Designing a minibinder for a bacterial metal/formaldehyde-sensitive transcriptional repressor

Target sequence: MAHTIHSKKQLLTRVRRIKGQAEALERALDDEKECSAVLQQIAAIRGAINGLMSEVMEGYIREHLSPDVPEQQRNEDLEKLVSVIRSYLK

Starting binder sequence: SSSSESEDEEEERERMKEALEESMDQLTEIENLLKEFGALNPDDEEIREKASSIISLIKIVIEKLRRKYESL

The site is a helical surface of the target, where nonpolar residues such as L12, L39, I42, I49, V56 and V84 lie among charged ones such as K8, E26, R46 and K80. The 72-residue binder covers it with two helices joined by a loop. All structures and changes in binding described here come from computation, not measurement. Each design changes the binder and is compared with the reference, the best design so far.

1. Q: How does the design with S23T, L57V and I60G fare against the starting binder? A: It is predicted to fare about equally, so the reference stays. In the first helix, T23 meets target L39 and I42 more fully than serine does. In the second, the shorter V57 keeps target A22 and E23 but loses K19, and G60 gives up a faint contact with target E26. Small gains and losses may cancel.

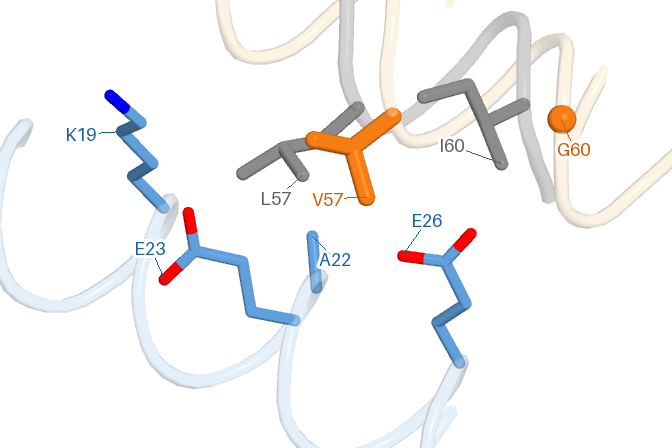
L57V and I60G near target K19, A22, E23 and E26, with old side chains gray, new ones orange and target residues blue. These views use one predicted model apiece and draw its polar contacts as dashes; some don't hold up in repeat predictions, and the text doesn't count them.

2. Q: True or false: S23F, F37Y and K64Q would boost affinity. A: False; predicted affinity goes down, and the complex cannot be placed reliably. The changes add bulk beside target L39 and I42, put a hydroxyl on the ring touching target V56, and remove the charge that pairs with target E26 and D30. Any of these could be responsible.

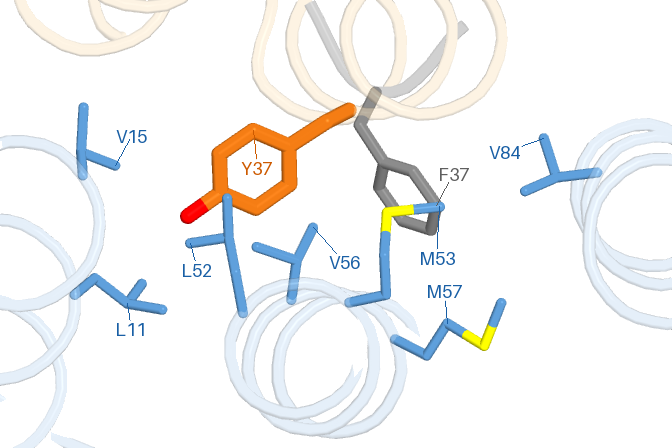
F37Y, overlaid on the reference pose, near target L52, M53 and V56.

3. Q: If we swap in F37E and L40F, does the binder hold on any differently? A: Yes, it is predicted to lose much of its hold, with no dependable binding arrangement. In the reference, F37 touches target V56, and L40 lies against target Y60, K80 and V84. A charge and a bulky ring may suit this largely nonpolar patch poorly.

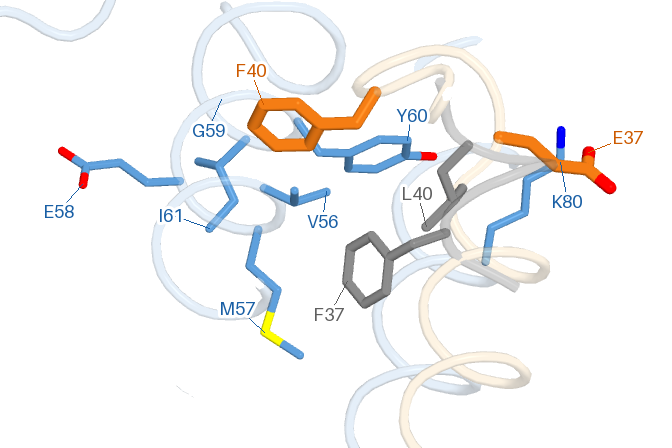
L40F and F37E, overlaid on the reference pose, near target V56, Y60 and K80.

4. Q: Do F37V and V61F impair binding? A: Yes, severely in the prediction, which leaves the binder's placement uncertain. Valine may be too short to replace the ring of F37 at target V56, while phenylalanine may crowd the spot V61 occupies against target L25 and E26.

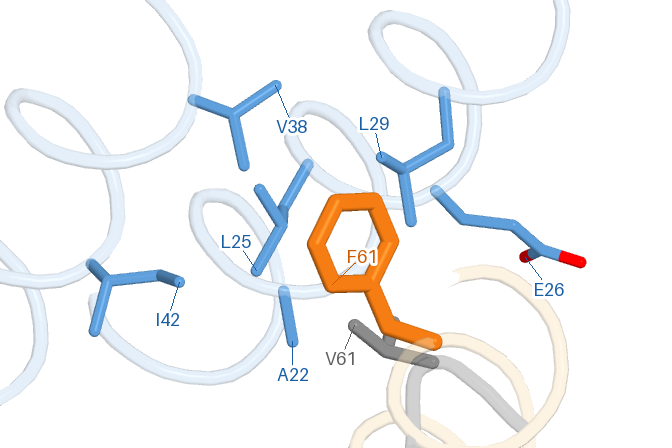
V61F, overlaid on the reference pose, near target L25, E26 and L29.

5. Q: How does the design with L27T and I54K compare with the reference? A: It is predicted to fare far worse, and no trustworthy complex emerges. Binder L27 normally rests on target I42, and binder I54 on target V15, I18 and K19. Both changes make these contacts more polar, and the new lysine could be repelled by target K19.

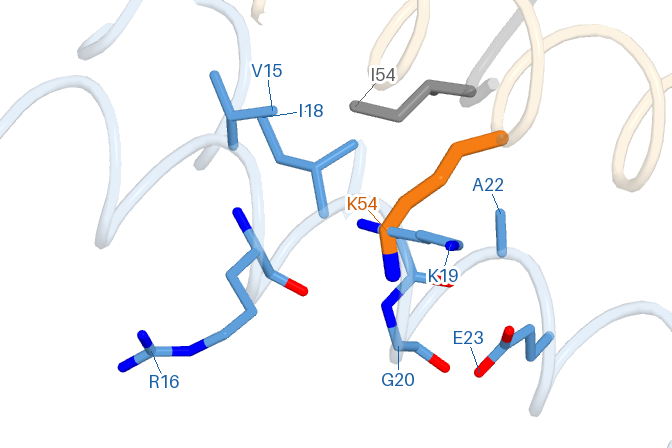
I54K, overlaid on the reference pose, near target V15, I18 and K19.

6. Q: True or false: L27I and L40E would raise affinity. A: False; computed affinity falls, again without a reliable pose. Isoleucine alters the shape presented to target I42. Glutamate brings a charge to target Y60 and V84, a cost that nearby K80 may not repay.

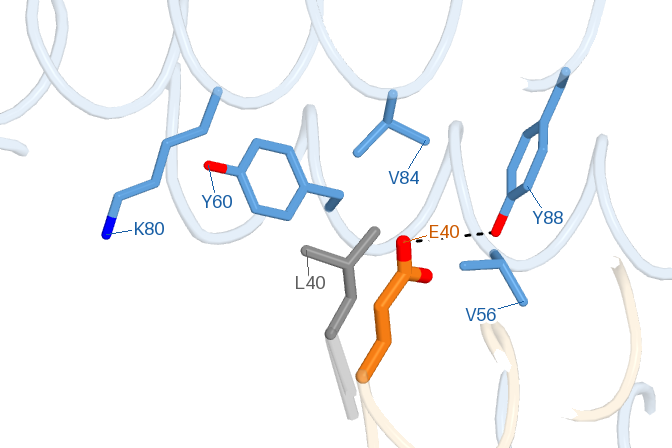
L40E near target Y60, K80 and V84.

7. Q: With F37I and V61I swapped in, does the hold change? A: Yes, the predicted hold is far better, and this design becomes the reference. I37 trades the ring's contact with target V56 for L52 and M53. The longer I61 keeps target L25 and E26 and also reaches L29. Medium-sized aliphatic side chains seem to fit these spots, though neither change is tested alone.

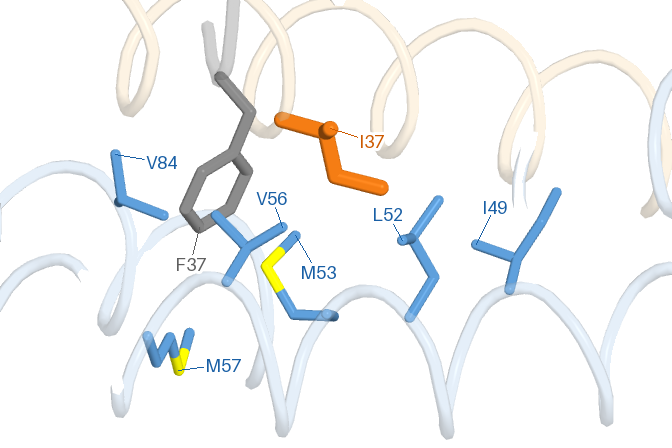
F37I near target L52, M53 and V56.

8. Q: Do M16I and D44G impair binding? A: Yes, predicted binding is badly impaired. I16 adds target L39 to its contact with C35, but G44 in the loop abandons the salt bridge to target K8. The binder shifts, and although its E46 takes over K8, its L27 leaves target I42. One new local contact evidently need not improve the overall fit.

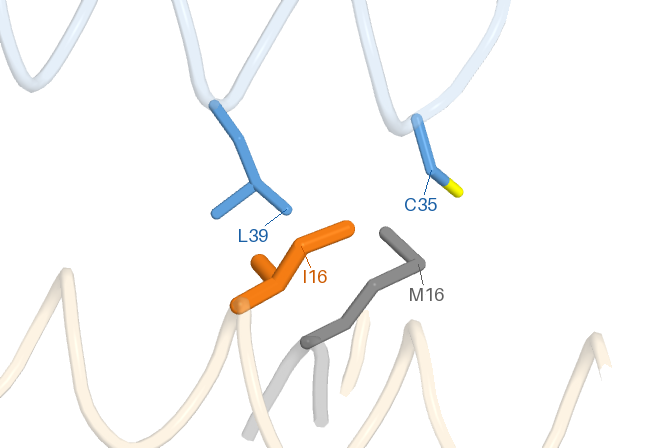
M16I near target C35 and L39, with the old binder overlaid on the new pose.

9. Q: How does the design with L40I, E46D and I47V fare? A: Far worse, as computed. I40 no longer reaches target L81, D46 loses the salt bridge to target R16, V47 loses target L11, and the pose moves. The changes look conservative, but each shortens a side chain's reach, which probably loosens the fit around the loop.

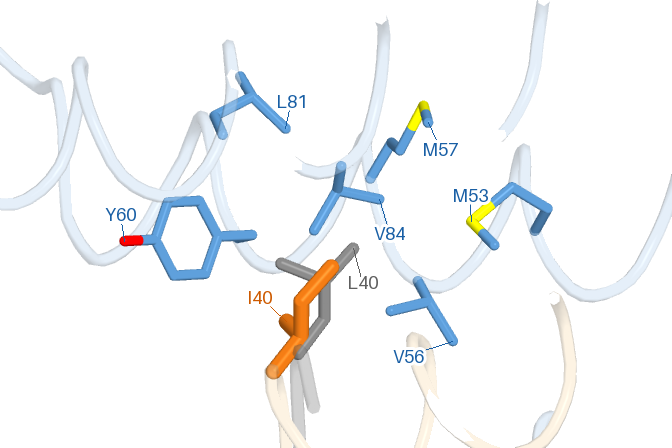
L40I near target V56, Y60, L81 and V84.

10. Q: True or false: K35R and P42E would boost affinity. A: True, predicted affinity goes up, and both are carried into the new reference. In the loop, P42 only grazes target K80, whereas E42 forms a salt bridge with it. That is the likelier cause, since position 35 makes no lasting target contact either way. Binder E46 also switches partners, from target R16 to K8.

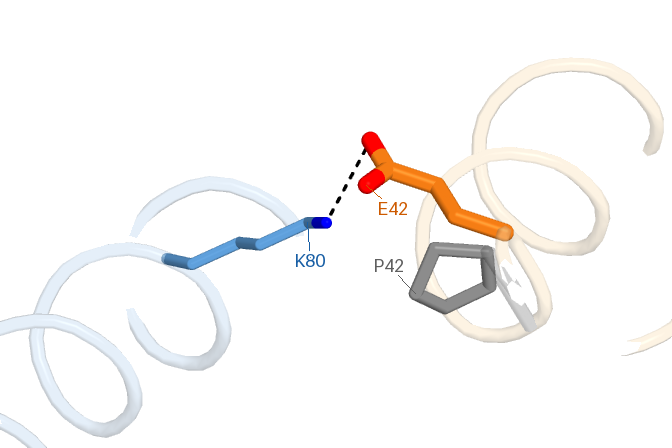
P42E near target K80.

11. Q: If we swap in E29V, E36K and K64R, does the binder hold on differently? A: Yes, its modelled hold is far weaker and its position unresolved. V29 cannot keep the salt bridge to target R46, and K36 reverses the charge beside target V84 and S87. R64 stays positive for target E26 and D30 but has a different shape. Losing acids near a basic part of the target is a plausible cause.

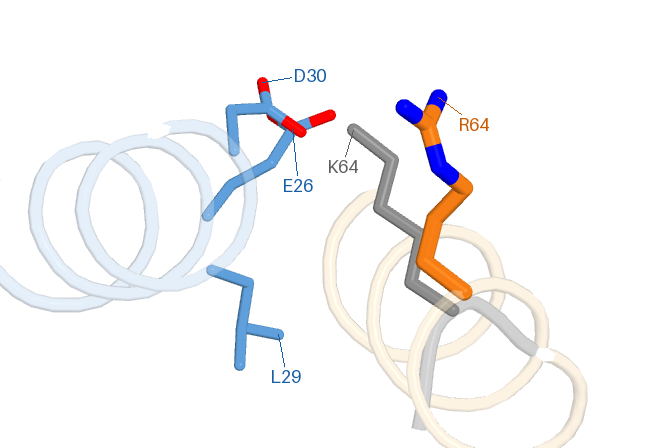
K64R, overlaid on the reference pose, near target E26, L29 and D30.

12. Q: Do I30F and L40A impair binding? A: Yes, predicted binding suffers greatly. Binder I30 touches target I45, R46 and I49, but F30 keeps only I49. A40 loses leucine's contacts with target V56, Y60, L81 and V84, and the binder shifts. One side chain seems too bulky and the other too small.

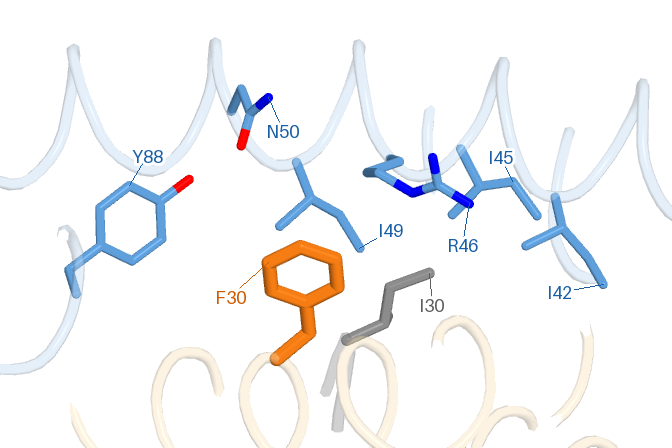
I30F near target I45, R46 and I49.

13. Q: How does the design with E36Q and L40N fare? A: It is predicted to fare far worse. Q36 hydrogen-bonds to target S87 but leaves V84, and the polar N40 merely brushes V84, vacating leucine's nonpolar pocket. Binder A39 and E42 also lose their bonds to target K80. New polar contacts elsewhere apparently cannot compensate.

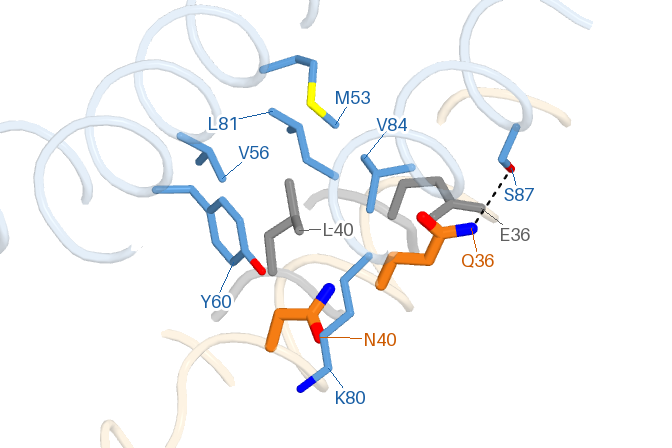
L40N and E36Q near target V56, Y60, V84 and S87.

14. Q: True or false: E22D and E29H would strengthen binding. A: False; expected affinity drops sharply. The shorter D22 loses target L39, and H29 replaces the salt bridge to target R46 with glancing contacts to R46 and Y88. Length may matter at position 22, and charge at 29.

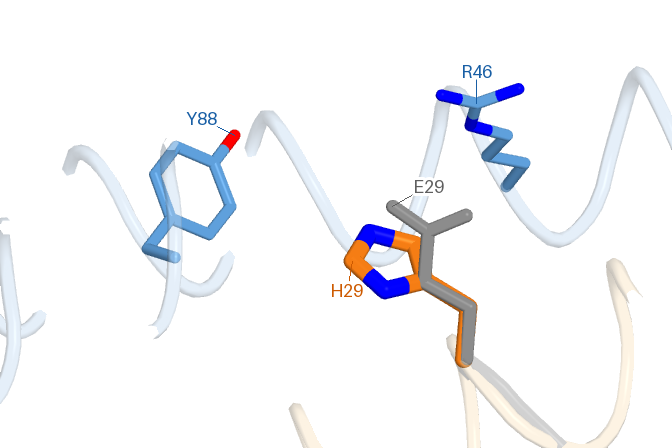
E29H near target R46 and Y88.

15. Q: Does swapping in I30Y and N41D alter the hold? A: Yes, the binder is predicted to lose hold. Y30 retains target I45, R46 and I49, while D41 loses a faint contact with target V56. Further along the first helix, binder E22 leaves target L39 and Q26 leaves I42. The same happens with phenylalanine at 30, suggesting that a ring displaces this helix.

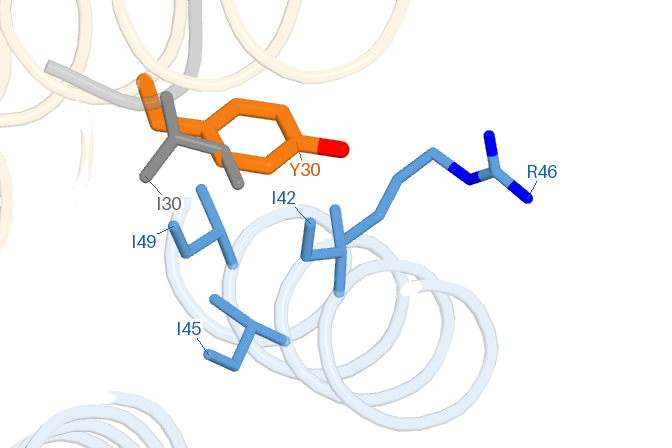
I30Y near target I42, I45, R46 and I49.

16. Q: Do S23M and N41K impair binding? A: No, they improve predicted binding, and both join the reference. Serine scarcely reaches target V38, L39 and I42, but M23 settles against them and C35. K41 also makes firmer contact with target V56. Both long, flexible side chains probably fill unused space.

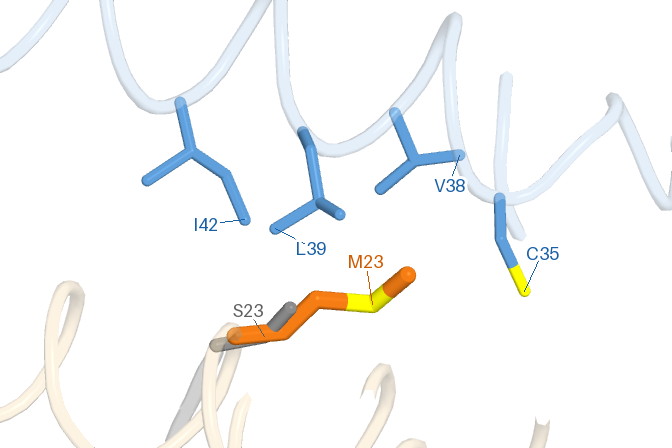
S23M near target C35, V38, L39 and I42.

17. Q: How does the design with M23N, E36Q and D44K fare? A: Far worse, by prediction. The shorter, polar N23 loses target C35 and V38. Q36 still touches target S87 but loses the hydrogen bond to it and the contact with V84. K44 breaks the salt bridge to target K8 and may repel it.

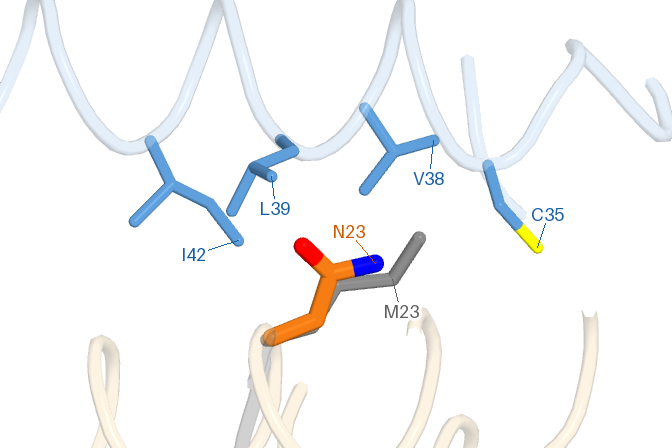
M23N near target C35, V38, L39 and I42.

18. Q: True or false: Q26G, L33D and E36D would boost affinity. A: True, computed affinity rises, and all three enter the reference. G26 keeps only slight contact near target I42 and R46. D33 touches target I49 and Y88 as leucine does, and D36 preserves the contact with target V84 and the hydrogen bond to S87. These contacts do not explain the gain.

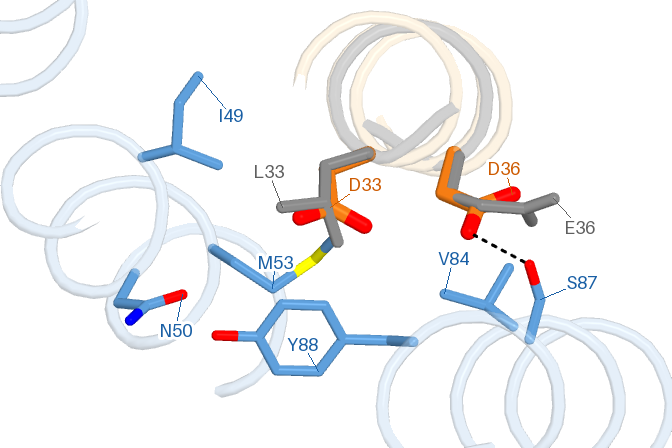
L33D and E36D near target I49, V84, S87 and Y88.

19. Q: If we swap in M23F and E46I, is the hold any different? A: Yes, the predicted hold weakens. F23 meets the same target residues as methionine, but I46 nearly loses target L12. Binder D44 also loses its bridge to target K8, and binder I61 leaves target L29. A rigid ring at 23 or the missing acid at 46 may be the cause.

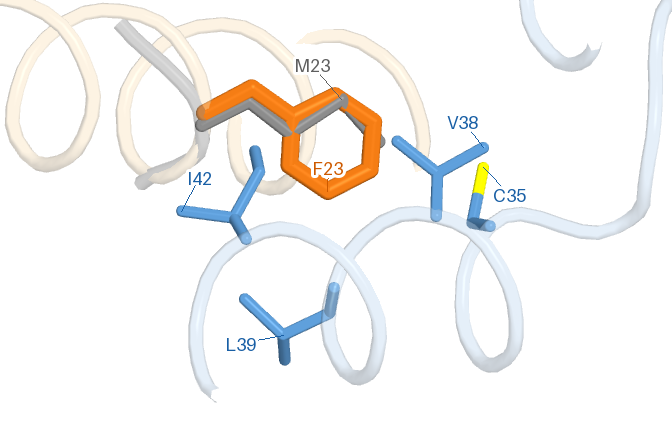
M23F near target C35, V38, L39 and I42.

The best design overall is design 18, which carries S23M, Q26G, L33D, K35R, E36D, F37I, N41K, P42E and V61I. It is predicted to bind far better than the starting binder, with a confidently modelled interface.

Final binder sequence: SSSSESEDEEEERERMKEALEEMMDGLTEIENDLRDIGALKEDDEEIREKASSIISLIKIIIEKLRRKYESL

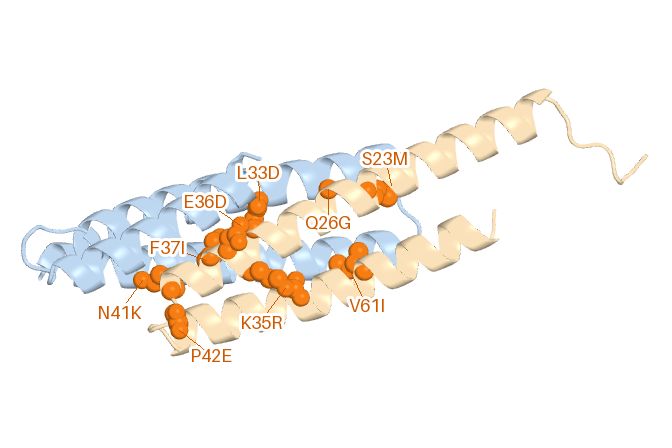
The final complex, with the target pale blue, the binder pale orange and side chains that differ from the start as orange spheres.

What does this target want? Because changes always come in groups, preferences at single positions are inferences. The predictions favor a core of aliphatic binder residues: M23 against target C35, V38, L39 and I42; L27 against I42; I30 against I45 and I49; I37 against L52 and M53; and L40 among V56, Y60, L81 and V84. The binder's second helix adds I47 against target L11 and L12, I54 against I18, and I61 against L25 and L29.

Around that core, they favor complementary charges: binder E42 with target K80, D44 with K8, K64 with E26 and D30, and E29 with R46 or, in the final design, K90. They also favor acids at binder positions 36 and 46, and lysine at 41.

The predictions argue against introducing aromatic rings at 23, 30 or 61, putting polar residues into the core, and removing those charges. They argue most consistently against replacing L40, since every design that does so fares worse.